# Minibinder variants against a YlxR domain-containing protein

The target was a YlxR domain-containing protein from unclassified Lachnospiraceae.

Target sequence: MMMTSIMKMTNISKNKSMNEKKIPMRICIGCNEPKSKKDLYRVVKLPDNTLVVDKTGKMNGRGAYICKNAECLDKAFHNGGFMRSFKMRISADQLETIKKELENDR

Starting binder sequence: PSEIKKELKEIVKEKRQKLESKVKKLEKHRNSDEAEELKDQAQWVLSEVKDPKNVSEKKLIRKIRILDFEIEEVEEEIEKAQ

The predicted pose of the binder on its target:
Amino acid sequence: MMMTSIMKMTNISKNKSMNEKKIPMRICIGCNEPKSKKDLYRVVKLPDNTLVVDKTGKMNGRGAYICKNAECLDKAFHNGGFMRSFKMRISADQLETIKKELENDR
Amino acid sequence: PSEIKKELKEIVKEKRQKLESKVKKLEKHRNSDEAEELKDQAQWVLSEVKDPKNVSEKKLIRKIRILDFEIEEVEEEIEKAQ
């Protein structure tokens, strides 16, 4: 019987900081780890299928979150995270545009 | 494939079904920015954990962890609507 071992292997909820009721968490589509929204960029798909960085957090549209570093942006590009989130392929040009927007809004 | 891997795959399947059900409930109760973000994230999670034919135990455990996280987040948002 392996249920106890499986429960032990999958139990991660104890690592969540509970004083964090104050800061919502989201999953980075690059590294697949929960992070505080303050540590993430939100990327939004507009109706014309362009991706933009949502600097206000209030833009309407399909959104996804990514860590504030180039590594996770590249991971999402290579691991299909953008396709799974937005139902579209992202081009190298769109990726570069997003990178430039993130550099401007540190 | 070990018996552990087979059980992990069943757990993934069960938790995917639970998340799908909770997302439908969320859509009926909430029309807020937070609910829309969680719906978007849940759709991504469901795609990320889909059909793991050639997946390691380590990857299955990670899939279960993100499913649990997302289920909890969706459940909390549903409760706020009440």
């Amino acid at each position: 019987m392996m249920m106890t071992s499986i429960m032990k292997m999958t139990n991660i909820s104890k690592n969540k900081s509970m004083n964090e009721k104050k800061i919502p968490m989201r999953i980075c589509i690059g590294c697949n780890e929960p992070k505080s929204k303050k540590d993430l960029y939100r990327v939004v798909k507009l109706p014309d299928n362009t991706l933009v960085v949502d600097k206000t957090g209030k833009m309407n549209g399909r959104g996804a979150y990514i860590c504030k570093n180039a590594e996770c942006l590249d991971k999402a590009f290579h691991n299909g995270g953008f396709m799974r989130s937005f139902k579209m392929r992202i081009s190298a040009d769109q990726l570069e545009t997003i990178k430039k927007e993130l550099e401007n809004d540190r | 494939p070990s018996e552990i891997k087979k059980e992990l795959k069943e757990i993934v399947k069960e938790k995917r079904q639970k998340l799908e059900s909770k997302v439908k409930k969320l859509e009926k109760h909430r029309n807020s920015d937070e609910a829309e973000e969680l719906k978007d994230q849940a759709q991504w999670v469901l795609s990320e954990v889909k059909d793991p034919k050639n997946v390691s135990e380590k990857k299955l455990i990670r899939k279960i962890r993100i499913l649990d996280f997302e289920i909890e987040e969706v459940e909390e948002e549903i409760e706020k609507a009440q």

Every structure and every verdict on binding below came from computation, not from experiment.

Variant 1. Ile4Val was expected to bind about as well as the starting design, which remained the template, the best design so far and the basis for the next variant. In helix 1 of the binder, Ile4 only grazed target Ile6 and Met9. The shorter valine made no lasting contact, so little appeared to be lost.

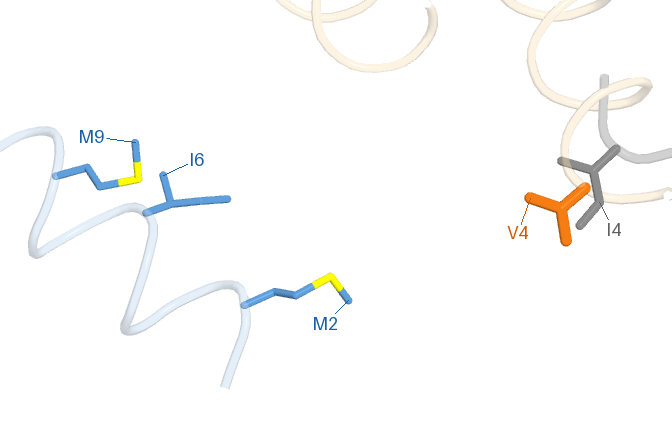
Ile4Val near target Met2, Ile6 and Met9, with the old side chain in gray, the new one in orange and target residues in blue. Dashes in these pictures mark polar contacts in a single prediction; the discussion ignores those that don't recur across predictions.

Variant 2. Ser47Ala was expected to be a stronger binder and became the template. Serine and alanine at this helix 2 position both rested against target Arg84, so the contacts did not explain the gain. Alanine favors helices and has no hydroxyl to desolvate, and either property may have helped.

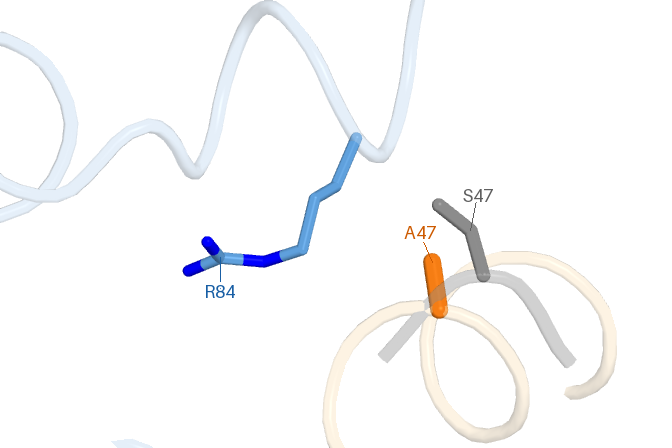
Ser47Ala beside target Arg84.

Variant 3. Glu37Asp left predicted binding about the same and was not kept. Glu37, in binder helix 2, formed salt bridges with target Arg26, Lys37 and Arg42, and both touched and hydrogen-bonded to target Tyr65. Aspartate retained everything except the Lys37 bridge, while binder Ile4 gained contact with target Met2. A shorter acid apparently still satisfied this basic patch.

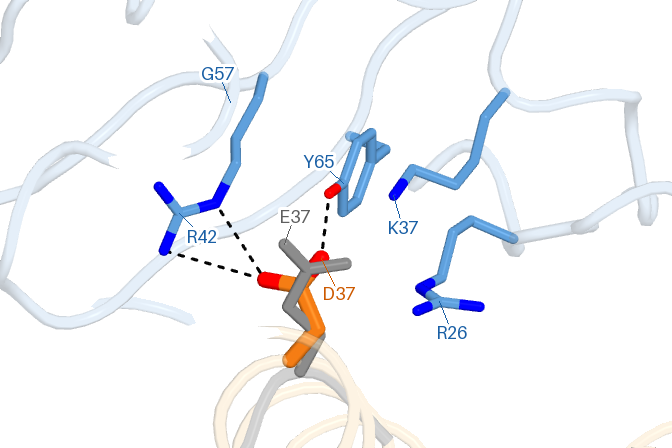
Glu37Asp among target Arg26, Lys37, Arg42 and Tyr65.

Variant 4. With Glu72Gln, no real change in binding was expected, and the template stood. Neither the acid nor the amide at this helix 3 position held a consistent contact with the target, which probably explains why removing the charge mattered little.

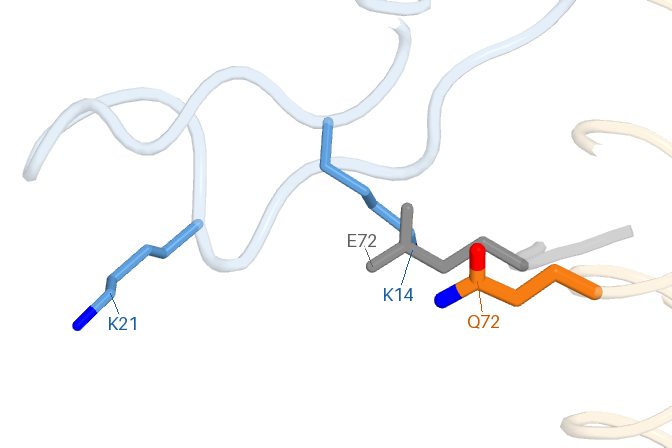
Glu72Gln with target Lys14 and Lys21.

Variant 5. Glu73Gln was expected to be a comparable binder and was not adopted. Glu73, in binder helix 3, only brushed target Met25 and Arg26, whereas glutamine hydrogen-bonded to the Met25 backbone. An amide can donate a hydrogen bond where a carboxylate cannot, but this extra bond alone brought no clear benefit.

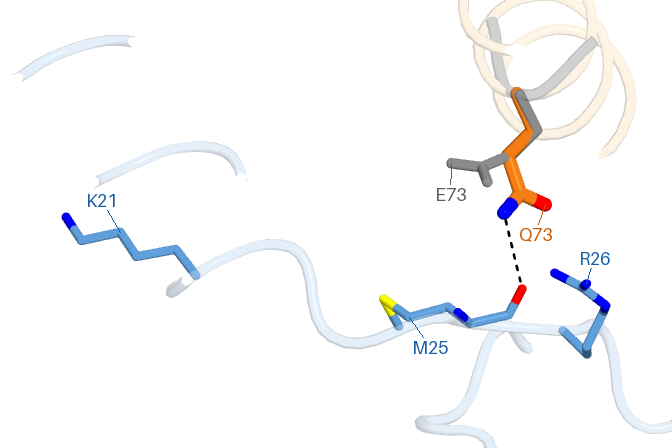
Glu73Gln near target Lys21, Met25 and Arg26.

Variant 6. Leu38Tyr was expected to be a far weaker binder and was discarded. In the template, Leu38 of helix 2 made only glancing contact with target Arg26. The variant could not be placed reliably on the target, leaving its contacts unknown. One possibility is that the larger ring crowded Arg26, a partner of binder Glu37 and Gln41.

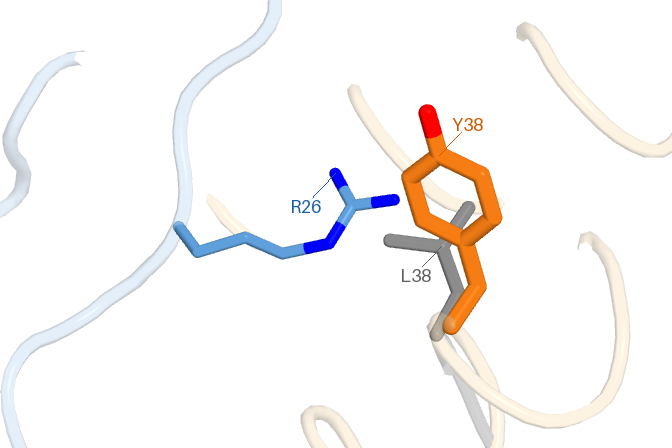
Leu38Tyr laid onto the earlier design's pose, beside target Arg26.

Variant 7. A weaker binder was expected from Trp44Ile, so the template was retained. Trp44, in binder helix 2, spread across target Ile27, Ile29, Asn32, Arg84 and Ser85, while isoleucine reached only Ala64 and Ser85. Binder Ile66 gained contact with target Ile27, but binder Glu37 lost its bridge to target Lys37, and binder Asp40 and Gln41 lost their hydrogen bonds to the target backbone at Gly63 and Ile27. The smaller, branched side chain probably covered this surface poorly and let the helix shift.

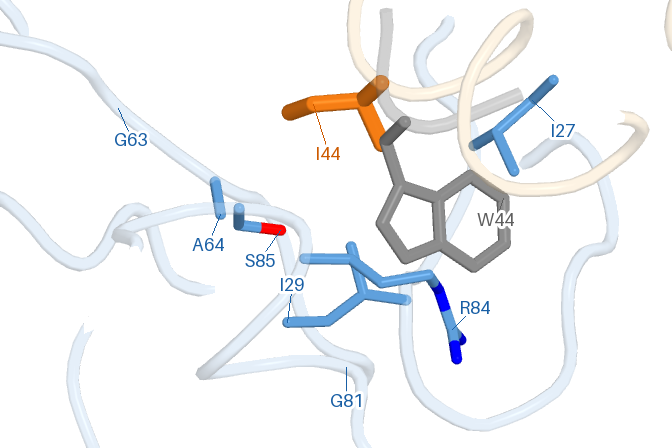
Trp44Ile among target Ile27, Ile29, Ala64, Arg84 and Ser85.

Variant 8. Glu37Leu/Gln41Pro/Glu70Arg was expected to be a much weaker binder and was dropped. In the template's helix 2, Glu37 paired with three basic target residues, and Gln41 lay against target Arg26 and Ile27, bonding to the latter's backbone. Glu70, in binder helix 3, scarcely reached Ile27. No dependable complex emerged for the variant. Losing the salt bridges, putting proline in a helix and adding positive charge near a basic surface could each have hurt, but their effects were not separated.

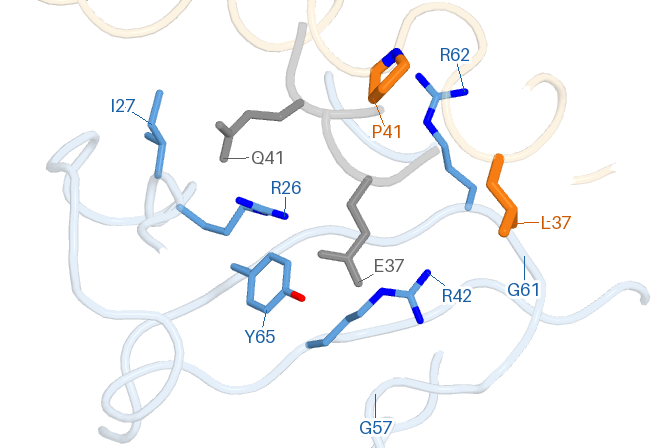
Glu37Leu/Gln41Pro laid onto the earlier design's pose, near target Arg26, Ile27, Arg42 and Tyr65.

Variant 9. Glu14Asp was expected to match the template and was not carried forward. This helix 1 position had no persistent target partner with either acid, so shortening the side chain presumably left the interface undisturbed.

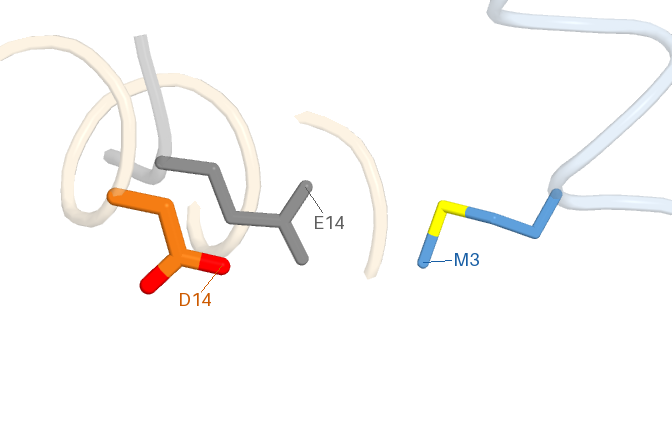
Glu14Asp with target Met3.

Variant 10. Glu7Arg was expected to be neither a stronger nor a weaker binder, and the template stayed. Glu7, in helix 1, had touched target Met2 and Ile6 in the starting design but had no stable contact in the template. Arginine lay against both residues. The tolerance of a charge reversal suggested that this contact contributed little.

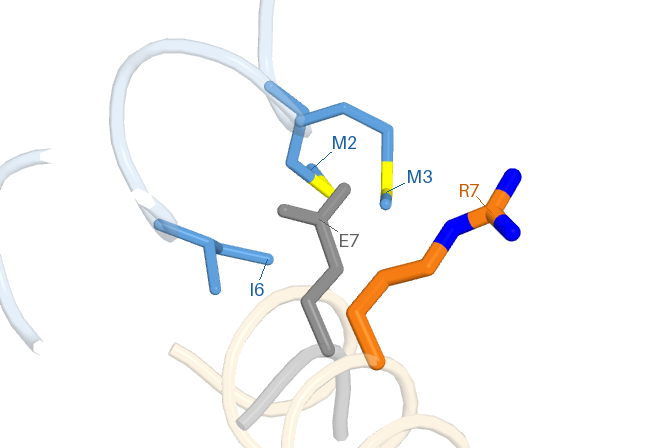
Glu7Arg near target Met2, Met3 and Ile6.

Variant 11. For Ile11Val/Phe69His/Glu72Phe, the expectation was a far weaker binder, and it was set aside. Of the three template residues, only Phe69 in helix 3 consistently engaged the target, sitting on Met25, Ile27 and Pro34. The variant's placement was too uncertain to give contacts. A more polar histidine on that nonpolar patch was a plausible cause, although the mutations at 11 in helix 1 and 72 in helix 3 may also have contributed.

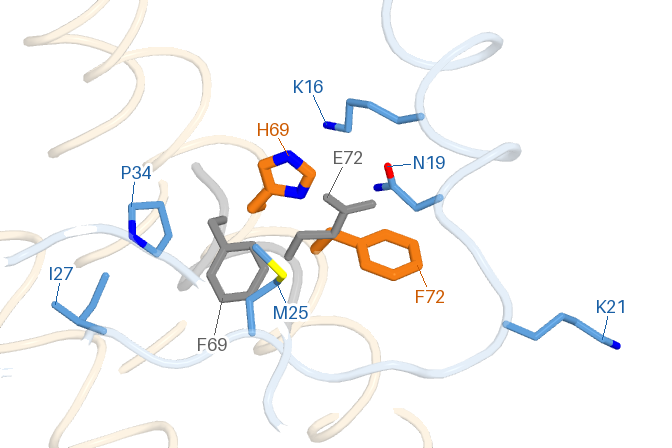
Phe69His/Glu72Phe with target Lys21, Met25, Ile27 and Pro34.

Variant 12. Trp44Phe/Arg62His/Glu73Gln was expected to be a stronger binder, and all three mutations entered the template. In binder helix 2, Phe44 kept tryptophan's contacts with target Ile27, Ile29 and Arg84 but gave up Asn32 and Ser85. In binder helix 3, where Arg62 had lacked a regular partner, His62 met target Asn32 and hydrogen-bonded to its backbone. Binder Gln73 again bonded to the backbone of target Met25. Since Glu73Gln alone had been neutral, the gain probably involved one or both of the other mutations, though neither was tested singly.

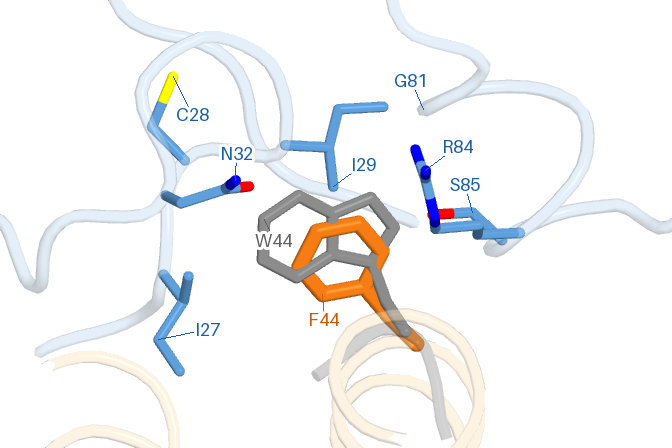
Trp44Phe among target Ile27, Ile29, Asn32, Arg84 and Ser85.

Variant 13. Predicted binding was essentially unchanged by Glu76Asp, which was not kept. Neither glutamate nor aspartate at this position, late in binder helix 3, engaged the target in a sustained way, so the length of the acid seemed unimportant.

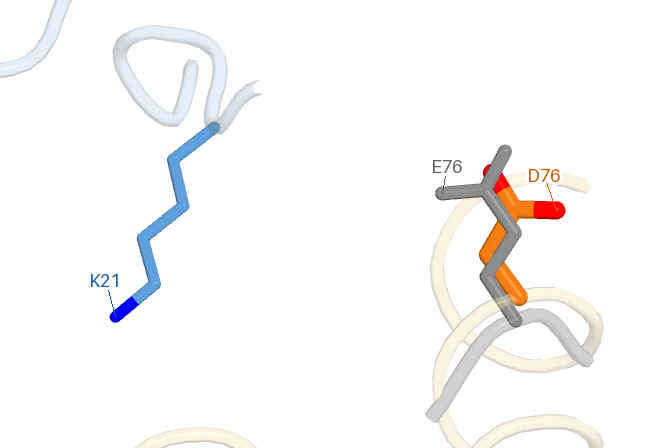
Glu76Asp with target Lys21.

Variant 14. Glu34Asp was expected to be a similar binder, leaving the template in place. Both acids formed a salt bridge from helix 2 to target Arg26, suggesting that the pairing tolerated a shorter reach. Elsewhere, binder Phe44 lost contact with target Ile27, at no evident cost.

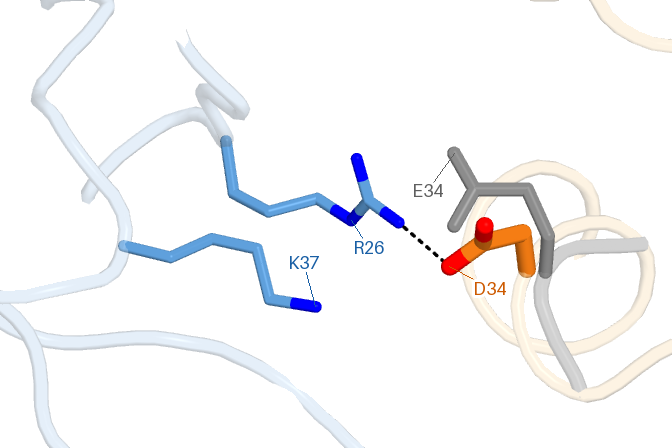
Glu34Asp beside target Arg26 and Lys37.

Variant 15. Arg65Phe was expected to bind on a par with the template and was not adopted. Arg65, in binder helix 3, just skimmed target Glu33, whereas phenylalanine settled against target Pro34. Aromatic rings often pair well with proline, but this added contact gave no clear advantage.

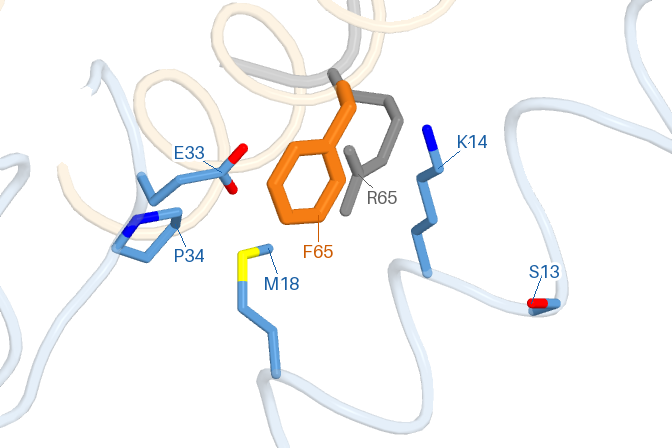
Arg65Phe near target Met18, Glu33 and Pro34.

Variant 16. Asp33Val made little difference to expected binding, and the template was unchanged. Neither residue at this helix 2 position maintained a target contact. The hydrogen bond from binder Gln73 to the backbone of target Met25 disappeared, another hint that this bond was dispensable.

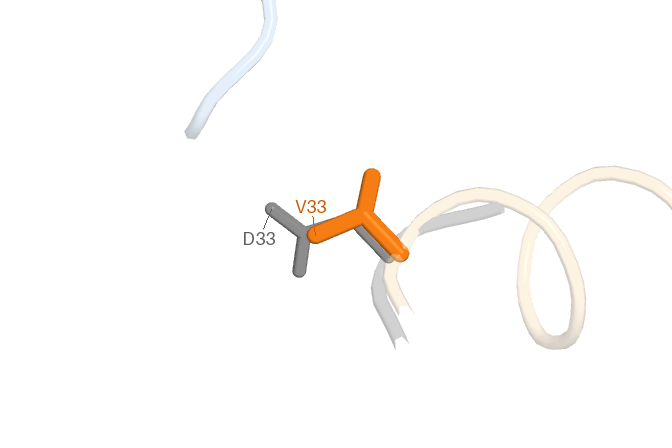
Asp33Val, with no target residue close enough to be drawn.

Variant 17. A much weaker binder was expected from Glu34Trp/Arg65Thr/Phe69Asp, and it was rejected. In the template, Glu34 bridged to target Arg26, Arg65 lightly touched target Glu33, and Phe69 covered target Met25, Ile27 and Pro34. The variant yielded no trustworthy arrangement on the target. Placing a charge on the nonpolar patch was a likely problem, consistent with variant 11, but replacing the acid at 34 with a bulky ring could also have mattered, and no mutation was isolated.

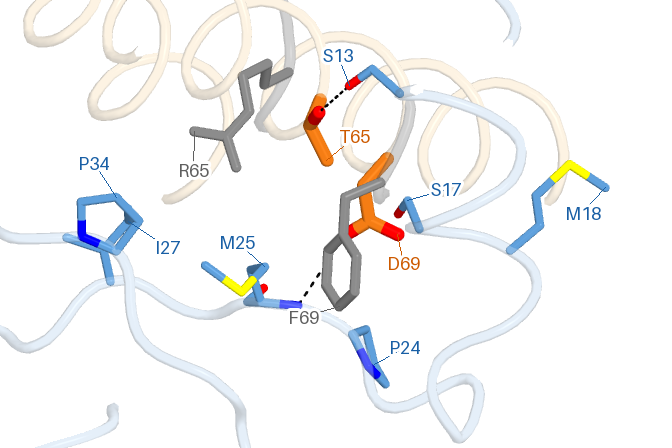
Arg65Thr/Phe69Asp with target Met18, Met25, Ile27 and Pro34.

Variant 18. Glu48Leu was expected to be a stronger binder and became the template. Glu48, in binder helix 2, had hydrogen-bonded to target Asn32 and lain against target Arg84, forming a salt bridge. Leucine gave up both polar interactions and nestled against the same two residues. Exposed salt bridges often yield little once the loss of bound water is paid for, so nonpolar contact with the carbon portions of these side chains may have been worth more.

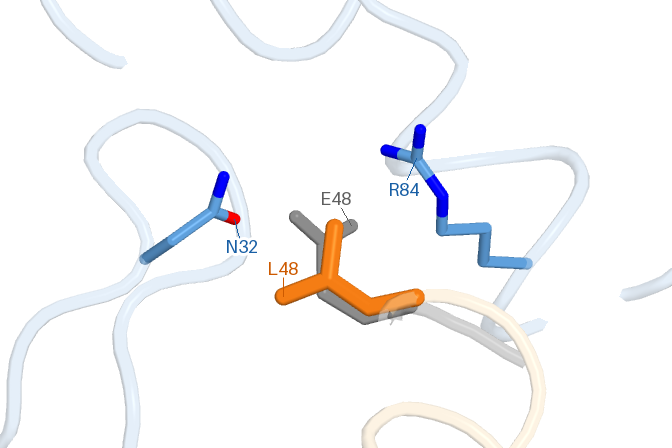
Glu48Leu beside target Asn32 and Arg84.

Variant 19. Gln43Phe was expected to be an equivalent binder and was not kept. Gln43, in binder helix 2, hydrogen-bonded to target Arg62, while phenylalanine leaned on target Arg62, Ser85 and Lys87. The broader contact may have roughly offset the lost hydrogen bond.

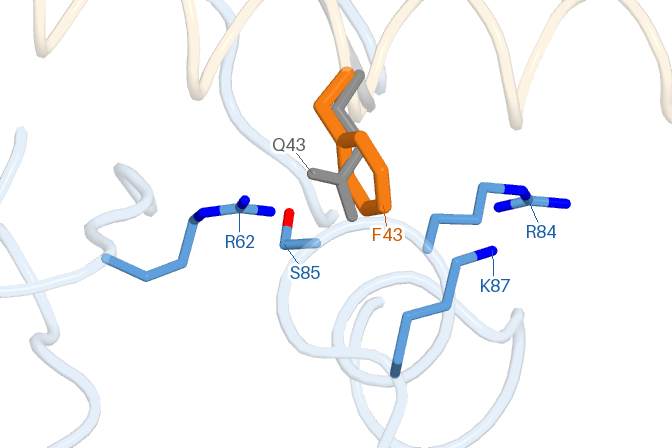
Gln43Phe among target Arg62, Arg84, Ser85 and Lys87.

The best design was variant 18, which carried Trp44Phe/Ser47Ala/Glu48Leu/Arg62His/Glu73Gln. It was expected to be a far stronger binder than the starting design, and its interface was predicted with confidence.

Final binder sequence: PSEIKKELKEIVKEKRQKLESKVKKLEKHRNSDEAEELKDQAQFVLALVKDPKNVSEKKLIHKIRILDFEIEQVEEEIEKAQ

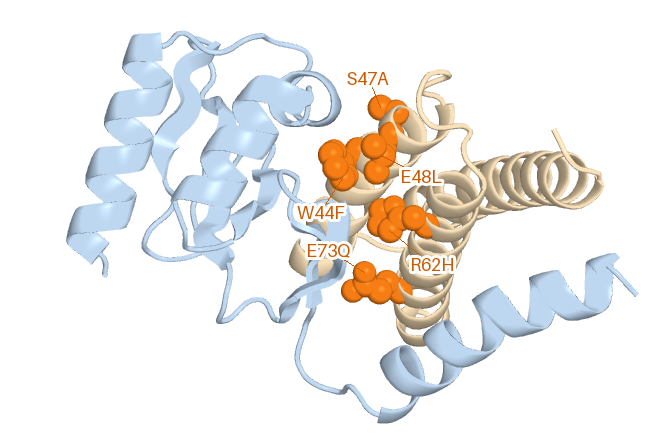
The whole final complex, with the target in pale blue, the binder in pale orange and the side chains that differ from the start as orange spheres.

Against this target, the predictions favored an interface carried by binder helices 2 and 3. Acids at binder positions 34 and 37 met the basic patch of target Arg26, Lys37 and Arg42, and either glutamate or aspartate served. Binder Asp40 and Gln41 hydrogen-bonded to the target backbone. Further along helix 2, the preference turned nonpolar: an aromatic ring at 44 over target Ile27 and Ile29, then alanine at 47 and leucine at 48 against target Arg84. In helix 3, the favored design kept Phe69 on target Met25, Ile27 and Pro34 and placed His62 by target Asn32, although histidine's own contribution was unresolved.

The predictions disfavored tyrosine at binder position 38 and isoleucine at 44. They also went strongly against combinations that put a polar or charged residue at 69, or that removed the acid at 37 while introducing proline at 41 and arginine at 70. Single mutations in helix 1, or at binder positions 33, 43, 65, 72, 73 and 76, made little predicted difference, even when they added contacts.